Case study: a two-helix minibinder against an HTH lysR-type domain-containing protein

The target is an HTH lysR-type domain-containing protein. Proteins of the LysR type are bacterial transcription regulators that carry a DNA-binding helix-turn-helix near the start of the chain.

Target sequence: MLLRQLECFLAVARLGNVSRAAEEMYLTQPTLTARIKSLEDELGDQLFVRTSRGMRLTPAGKEFQPYAERTLDSVEEGKQRLRELKGASGGRISIGTSPGVSTYALPSILERFTGAHPRVSVSVRTGHSEDVLGMVLKEEVQLGIARAVSHPEAESVTLYEDELVLVVDPSHRFTEKGSAELSEVGNEQLILFDHASGYYEATQSLFRDAGIRELRTIELDNIEAAKRMVEHRLGVAFLPRTAVVRSVAAGHLSLIEVEDAPEMQRPIVALRRRDVPLTGTVAAFLEVASTMGEKGNRAQLSPTLAAEFENLQLIDLFS

The starting design was a 65-residue minibinder, built as two helices joined by a loop.

Starting binder sequence: MTKEELKKLLTEKLAELAVKYFELIEKDIEENKDNPDFTQDDLDYAIYMANKYMRKNIRIYHKIL

Computed backbone of the complex, before any changes:
Amino acid sequence: MLLRQLECFLAVARLGNVSRAAEEMYLTQPTLTARIKSLEDELGDQLFVRTSRGMRLTPAGKEFQPYAERTLDSVEEGKQRLRELKGASGGRISIGTSPGVSTYALPSILERFTGAHPRVSVSVRTGHSEDVLGMVLKEEVQLGIARAVSHPEAESVTLYEDELVLVVDPSHRFTEKGSAELSEVGNEQLILFDHASGYYEATQSLFRDAGIRELRTIELDNIEAAKRMVEHRLGVAFLPRTAVVRSVAAGHLSLIEVEDAPEMQRPIVALRRRDVPLTGTVAAFLEVASTMGEKGNRAQLSPTLAAEFENLQLIDLFS
Amino acid sequence: MTKEELKKLLTEKLAELAVKYFELIEKDIEENKDNPDFTQDDLDYAIYMANKYMRKNIRIYHKIL
Repeated sequence: MLLRQLECFLAVARLGNVSRAAEEMYLTQPTLTARIKSLEDELGDQLFVRTSRGMRLTPAGKEFQPYAERTLDSVEEGKQRLRELKGASGGRISIGTSPGVSTYALPSILERFTGAHPRVSVSVRTGHSEDVLGMVLKEEVQLGIARAVSHPEAESVTLYEDELVLVVDPSHRFTEKGSAELSEVGNEQLILFDHASGYYEATQSLFRDAGIRELRTIELDNIEAAKRMVEHRLGVAFLPRTAVVRSVAAGHLSLIEVEDAPEMQRPIVALRRRDVPLTGTVAAFLEVASTMGEKGNRAQLSPTLAAEFENLQLIDLFS
Repeated sequence: MTKEELKKLLTEKLAELAVKYFELIEKDIEENKDNPDFTQDDLDYAIYMANKYMRKNIRIYHKIL
């Protein structure tokens, strides 16, 4: 069995088309077909059937696919470890994130990391917020960045605290007072995103714990769409602080304090398998991400500016 | 002092506070104009925090009235 046979197998499985897979592999179609046939002969089973819509995996092909993937991943990991022993600054890192993290946090981290490590190849896989732990445990990625979870096989490091904040359009009646009671918020049209997300659950628990059961909701699968609906006066939303900083600074959304609700802070963590050795590339990424996380919550303001904001309030102007 | 006079004074002080917050941000920008680590994200966050503190002071304004 040859690694190139597994590569050909996986290319056909992904693309569903022998011609396209051969092109991607820089092979002729006869050569690619011969490698697939040689693999099938060795395994004693057909991995594909030709259909009117192209090449499809057989039950044997579906069963073998994850093992072919793990085999190639193990070889690549071994190559990465050898590059690190030689002190090469190159290598690769694979990262899994939730959509909110990939959109609002990861770009700044990657800008710093790729600046410091320009020869490192970075791949990012985005999935549902609940699936990132699974990606890490299945070794589909080396590192996950998502909401905090606990698992005996995973190690976590807190990167930053995310916060759910209430935002409204700037003309909303809540802006006159700057605050609202939770019951008043419950009377509004609520814009929620992705019922499987941790943010959806946190918002629902907030109202449920307050005994507010009848909510009018619009459910979406995209934070940017939710922000646009709030801007168009279709409702109010609890959204991650990291998603709304620029919108608030630009005057497109207004923050509203909820008078009778606890702070809804959510730690965002880096997740990795406990039993997988920490490579130098992953350690370098974690150092950057941890440093940037600390700045993102408190260190973004200069020490002088932060102190001046905290010490200057309305009552201090009466002397 | 009448209630109308108090409201006028508090409204003027609230506006003064907003101006002071943005003056502090402008000072921070000037002190960091040669700092390559000071980015648009830092400015956006400073403005976000100014809005957050103004919201708290709007609440105080209404409690005094």

Helix 1 of the binder lay along the end of the target chain. Its L9 and L10 rested on the target's F318, K13 on L317 and F318, L17 on the stretch from L312 to L317, and L24 and I25 on F309. Helix 2 ran over a more mixed surface. There the binder's Y45 and Y48 covered V245 and its neighbours, D41 and D44 faced the target's R246, K52 paired with E163, and R59 paired with E257. The site therefore offered a greasy strip to one helix, and scattered charges among hydrophobic patches to the other.

Both the structures and the verdicts on binding described here were computed from predicted complexes; nothing was measured, and whether any of these designs really binds is unknown. Each candidate was made from the working design, meaning the best one so far, and replaced it only if it was predicted to be better.

The first candidate carried the mutation R to V at position 55, on helix 2. R55 lay against the target's G178, L255 and I256, with no acidic partner among those contacts. Against the starting design, R to V at position 55 was predicted to leave the binder a better binder, and it became the working design. V55 kept G178 and L255 and gave up I256. A likely reason is that a small hydrophobic side chain suits L255 better than a long charged one.

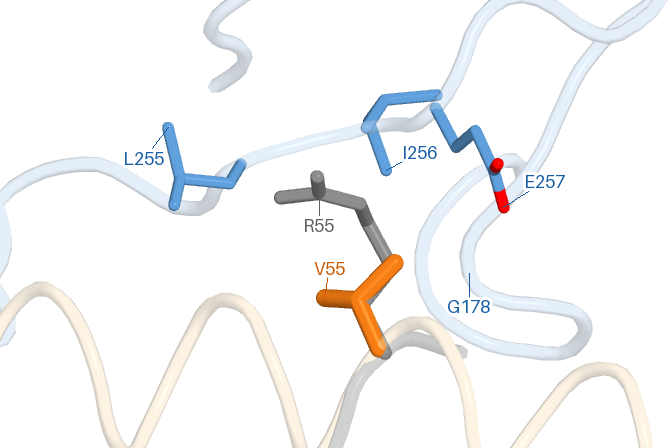
R to V at position 55, with target residues G178, L255, I256 and E257; the old side chain is gray, the new one orange and the target's residues blue. Dashes in these pictures mark polar contacts in a single prediction; the description keeps to bonds found in a majority of the models.

The next candidate changed Y to F at position 21, on helix 1. Y21 packed against the target's F309 and L312, and its side chain hydrogen-bonded to the backbone of L312. For Y to F at position 21, binder against the target, the prediction was no real change from the working design, which was kept. F21 still packed on F309 and L312 but lost the hydrogen bond. The aromatic ring probably supplies most of what this position offers, with the hydroxyl adding little.

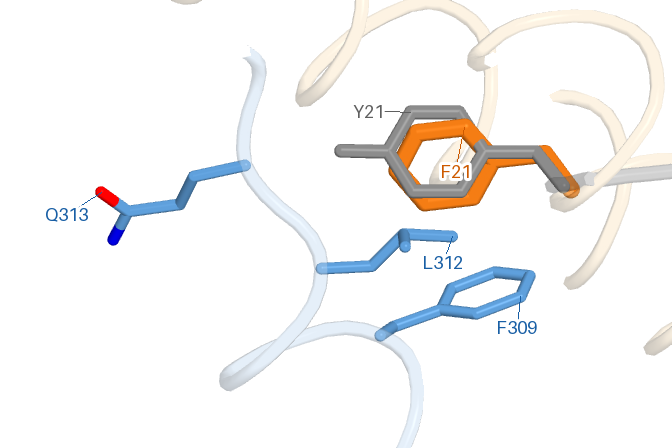
Y to F at position 21, beside target residues F309, L312 and Q313.

At position 52, on helix 2, the mutation was K to L. K52 formed a salt bridge with the target's E163. K to L at position 52 was evaluated for its effect on binding to the target, and the predicted call was strongly unfavorable, so the working design stayed. The model could not place this candidate reliably on the target, so no new contacts can be described. The inference is one of charge: leucine cannot pair with E163 and leaves that acid unanswered.

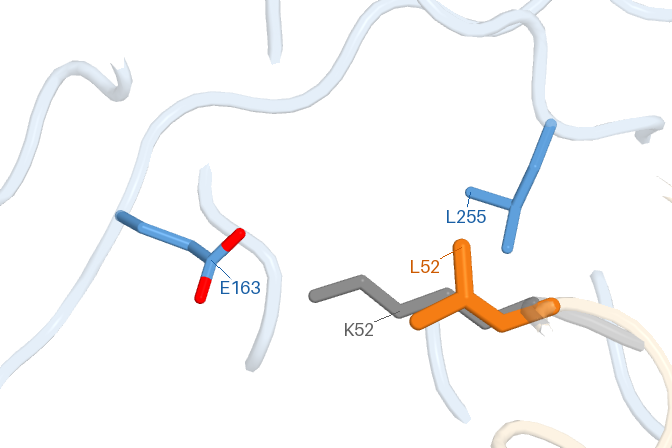
K to L at position 52, laid onto the earlier design's pose, with target residues E163 and L255.

Another candidate had D to H at position 42, near the start of helix 2. D42 sat at the margin of the interface, only grazing the target's A299 and Q300. The thing to know about D to H at position 42 is that it was predicted to leave the interaction with the target about as it was, and it was not carried forward. H42 grazed Q300 alone. A side chain with so little contact probably has little influence, whatever its chemistry.

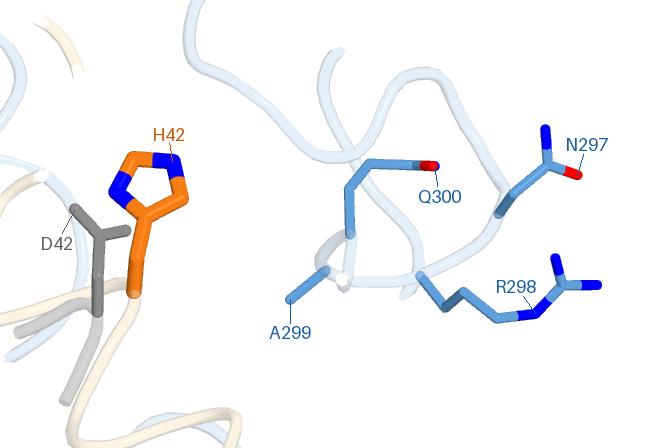
D to H at position 42, near target residues N297, R298, A299 and Q300.

Position 45, on helix 2, was then changed from Y to M. Y45 spread over five target residues: R241, V245, A299, Q300 and L301. Against the working design, Y to M at position 45 was predicted to leave the binder a poorer binder, and it was set aside. M45 held on to V245 alone. Methionine is hydrophobic too, but it lacks the broad aromatic ring that probably let tyrosine cover both the greasy and the polar neighbours.

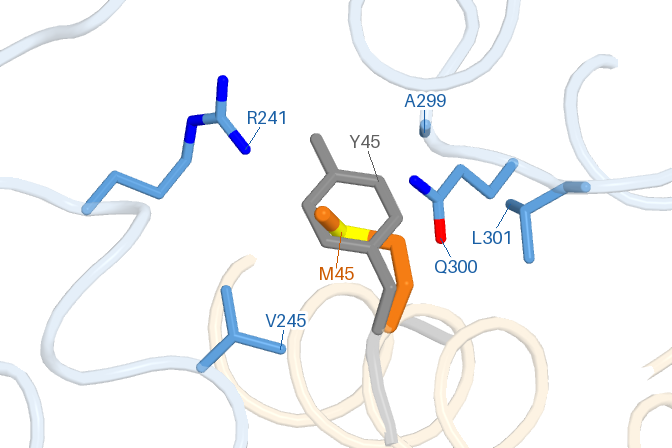
Y to M at position 45, with target residues R241, V245, A299, Q300 and L301.

The following candidate combined three mutations: E to I at position 16, T to V at position 39 and N to A at position 57. E16, on helix 1, packed on the target's L317. T39, in the loop, had no steady contact. N57, on helix 2, packed on Q313 and L314 and hydrogen-bonded to the backbone of L314. For this trio, binder against the target, the prediction was a large regression from the working design, which remained in place. No dependable pose came out of the model. Alanine cannot make N57's side-chain hydrogen bond, which may have contributed, but the three changes were not separated.

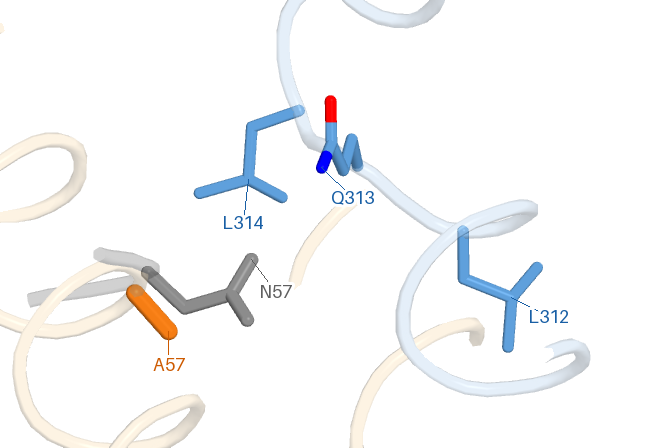
N to A at position 57, with target residues L312, Q313 and L314.

Three mutations again came together in the next candidate: L to Q at position 14, Y to R at position 48 and A to L at position 50. L14, on helix 1, packed on the target's L314. On helix 2, Y48 covered R241, V245, V248 and L255, and A50 lay against F309. The trio was evaluated for its effect on binding to the target, and the predicted call was strongly unfavorable; the working design did not change. Again the model gave no trustworthy placement. An arginine at position 48 would bring positive charge towards the target's R241, a plausible handicap, though the blame cannot be assigned to any one mutation.

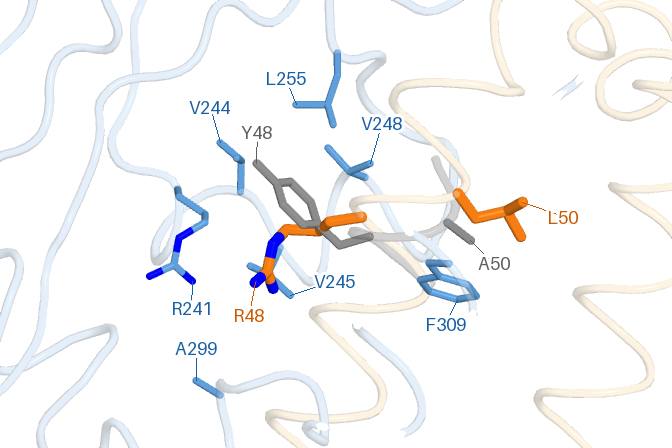
Y to R at position 48 and A to L at position 50, laid onto the earlier design's pose, with target residues including R241, V245, V248, L255 and F309.

A further trio was D to Y at position 28, N to H at position 57 and I to K at position 58. D28, on helix 1, packed on the target's L305. N57 held Q313 and L314, with its hydrogen bond to the backbone of L314, and I58 packed on K177. The thing to know about this trio is that it was predicted to strengthen the interaction with the target, and all three mutations entered the working design. Y28 stayed on L305, H57 kept only Q313, and K58 hydrogen-bonded to the backbone of T175 while packing on K177 and G178. Elsewhere, the binder's K27 gained a salt bridge with the target's E308. The new polar contacts may outweigh those lost around L314, but the gain belongs to the trio as a whole.

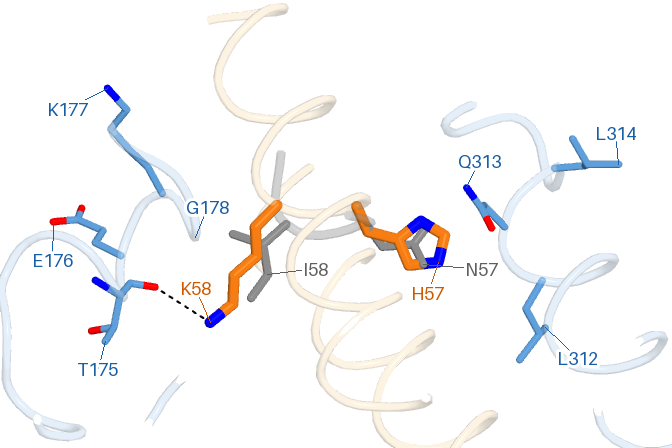
I to K at position 58 and N to H at position 57, with target residues including T175, K177, G178, Q313 and L314.

Position 61, late in helix 2, was next changed from Y to F. Y61 packed on the target's L317. Against the working design, Y to F at position 61 was predicted to leave the binder an essentially unchanged binder, and tyrosine was retained. F61 lost L317 and merely brushed L314, while the binder's D41 picked up a hydrogen bond to S108. Phenylalanine is nearly as large as tyrosine, so the hydroxyl seems to matter little here.

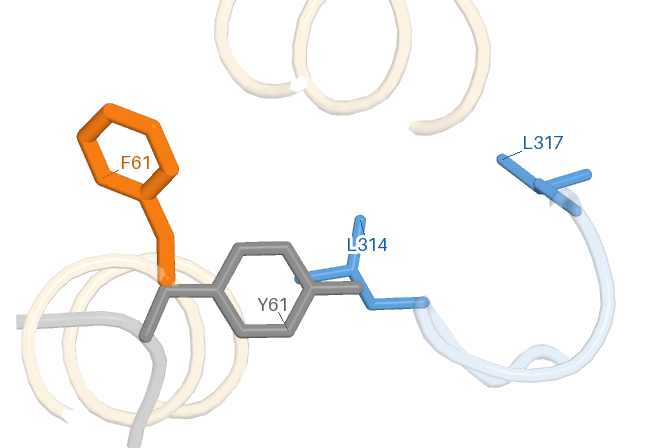
Y to F at position 61, near target residues L314 and L317.

One candidate joined Y to F at position 48, N to D at position 51 and Y to I at position 61, all on helix 2. Y48 packed on the target's R241, V245, V248 and L255, N51 on V248, and Y61 on L317. For this combination, binder against the target, the prediction was a regression from the working design, which was kept. F48 and D51 preserved their predecessors' contacts, and I61 moved to L314. Small gains around the binder's K13 and L17 came with small losses at Y53, V55 and K58. These contacts do not clearly explain the result, and the mutations were not tested apart.

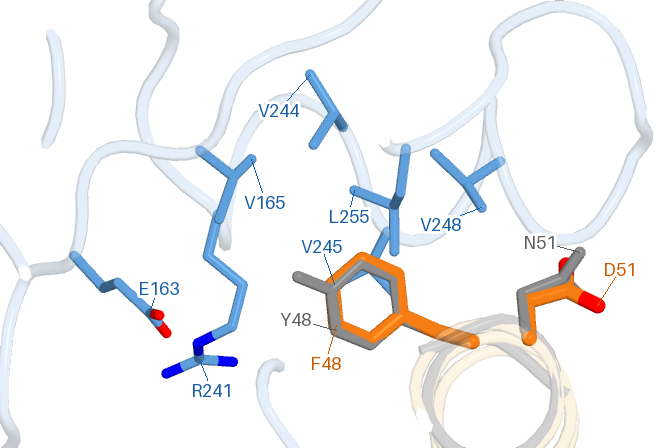
Y to F at position 48 and N to D at position 51, with target residues including E163, R241, V245, V248 and L255.

The mutation D to V at position 44, on helix 2, came next. D44 packed on the target's R246 and A249 and formed a salt bridge with R246. D to V at position 44 was evaluated for its effect on binding to the target, and the predicted call was unfavorable, so aspartate stayed. V44 packed on V245 and R246, but the salt bridge was gone. Valine offers no charge to answer an arginine, which is the likely cost.

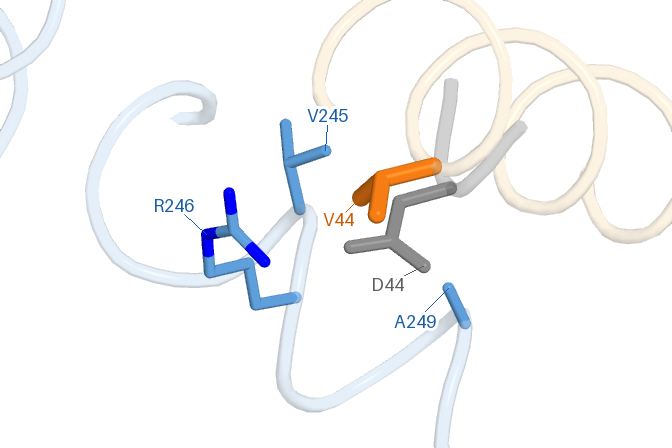
D to V at position 44, with target residues V245, R246 and A249.

Position 61 came up again, this time as Y to A. In the working design Y61 still packed on the target's L317. The thing to know about Y to A at position 61 is that it was predicted to strengthen the interaction with the target, and the mutation was carried forward. A61 itself scarcely met L314. On helix 1, however, K13 gained F318 and a side-chain hydrogen bond to the backbone of L317, and E16 gained packing on L317. A small residue may leave helix 1 more room at L317, which phenylalanine, almost as bulky as tyrosine, would not.

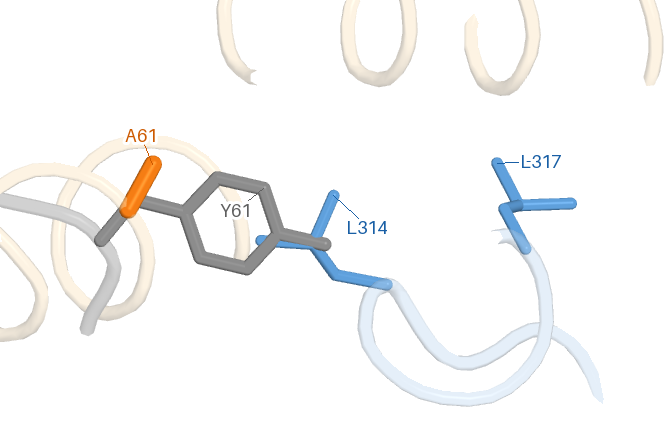
Y to A at position 61, near target residues L314 and L317.

At position 49, on helix 2, M was replaced by I. M49 packed on the target's L301 and F309. Against the working design, M to I at position 49 was predicted to leave the binder much the same binder, and it was not adopted. I49 touched the same two residues. Both side chains are hydrophobic and of similar size, so the patch probably accepts either.

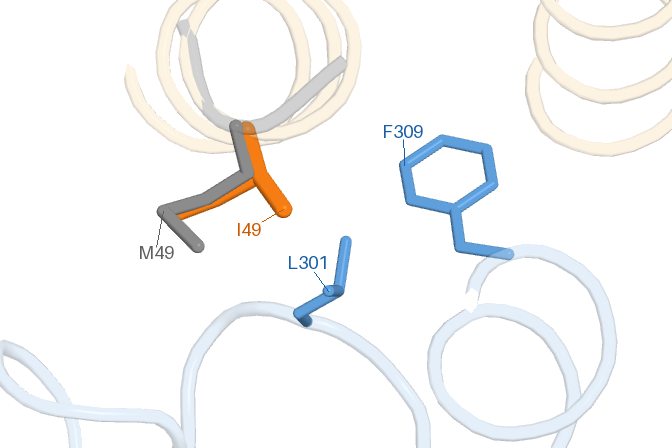
M to I at position 49, with target residues L301 and F309.

The neighbouring mutation A to I at position 46 followed. A46 made only slight contact with the target's L301, L305 and F309. For A to I at position 46, binder against the target, the prediction was no real change from the working design, which stood. I46 packed properly on all three residues, yet this brought no predicted gain. The contacts alone do not say why.

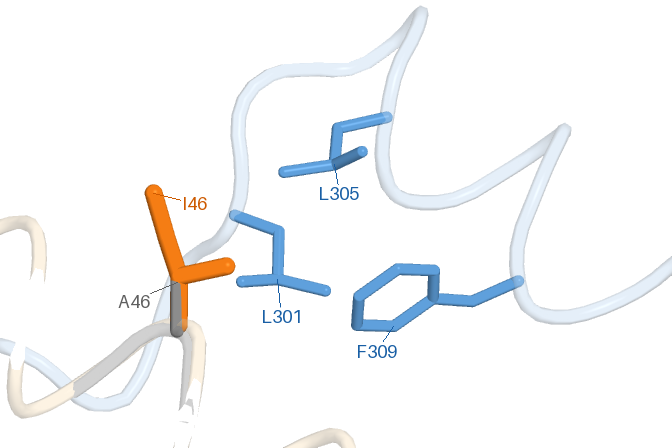
A to I at position 46, with target residues L301, L305 and F309.

Another candidate brought together L to Y at position 24, I to V at position 47 and R to S at position 59. L24, on helix 1, packed on the target's E308, F309 and L312. On helix 2, I47 packed on A249, while R59 formed a salt bridge with E257, packed on S179, E257 and E259, and shared a backbone hydrogen bond with K177. The trio was evaluated for its effect on binding to the target, and the predicted call was neutral; none of it was kept. Y24 and V47 retained their contacts, and S59 kept only the backbone hydrogen bond. Either the salt bridge counts for little or another change made up for it.

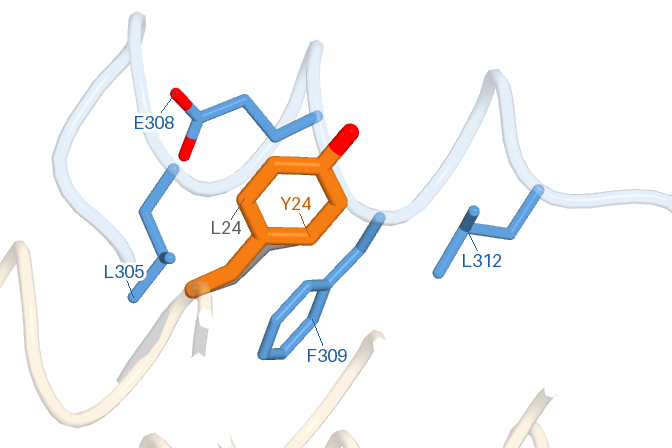
L to Y at position 24, with target residues L305, E308, F309 and L312.

The mutation E to N at position 16, on helix 1, was then tried alone. E16 packed on the target's L317. The thing to know about E to N at position 16 is that it was predicted to leave the interaction with the target about as it was, and glutamate remained. N16 had no steady contact, and small shifts at the binder's L17 and K20 accompanied it. The packing on L317 by this polar residue is probably dispensable.

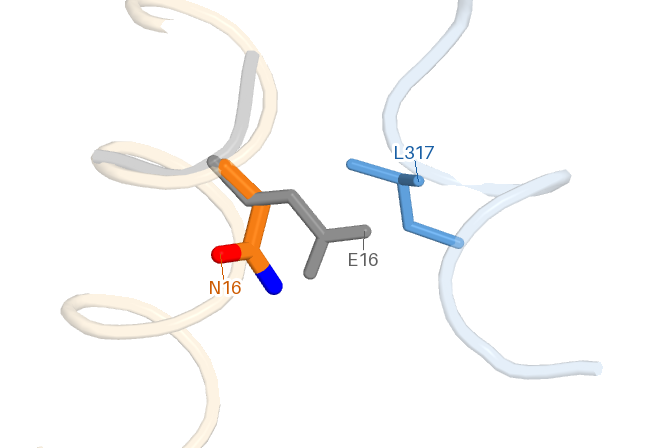
E to N at position 16, near target residue L317.

The best design overall was therefore the one that took up A61. It differs from the start by V55, Y28, H57, K58 and A61, and is predicted to bind far better than the starting design.

Final binder sequence: MTKEELKKLLTEKLAELAVKYFELIEKYIEENKDNPDFTQDDLDYAIYMANKYMVKHKRIAHKIL

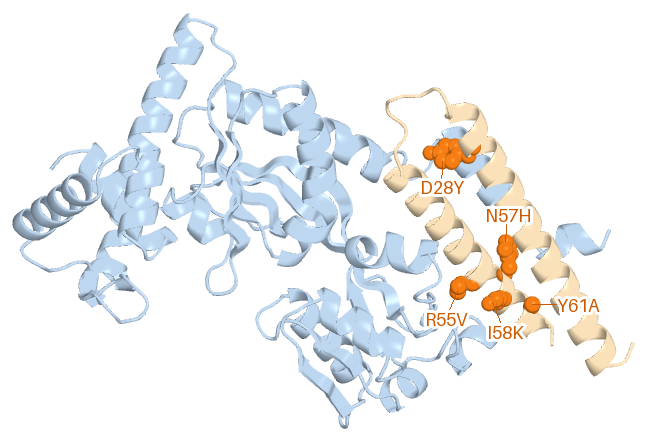
The whole final complex, target pale blue and binder pale orange, with the side chains that differ from the start as orange spheres.

What the predictions favor for this target is a hydrophobic helix 1 and a helix 2 with charges in chosen places. On helix 1, L9, L10, L17, L24 and I25 line the strip from F309 to F318. Most were never varied, so their importance is inferred from contacts. Position 21 wants an aromatic ring, with or without the hydroxyl, and position 16 tolerates a polar change.

On helix 2, position 52 wants a positive charge facing E163, and position 44 is best left acidic near R246, although the final model shows D44 packing on A249 without that salt bridge. Position 45 wants a broad aromatic side chain, position 55 a small hydrophobic one beside L255, and position 61 a small one that does not crowd L317. Isoleucine at 61 was tried only in company, so it remains unjudged. Lysine at 58, with its reach to the backbone of T175, looks promising, but it arrived together with Y28 and H57. Position 49 accepts either methionine or isoleucine.

The predictions advise against removing the charge at 52 or 44, or trading the ring at 45 for a slimmer chain. Arginine at 48 and alanine at 57 deserve caution rather than a ban, since each appeared only within a failing group. Extra contact is no guarantee either: filling position 46 added packing without any predicted benefit.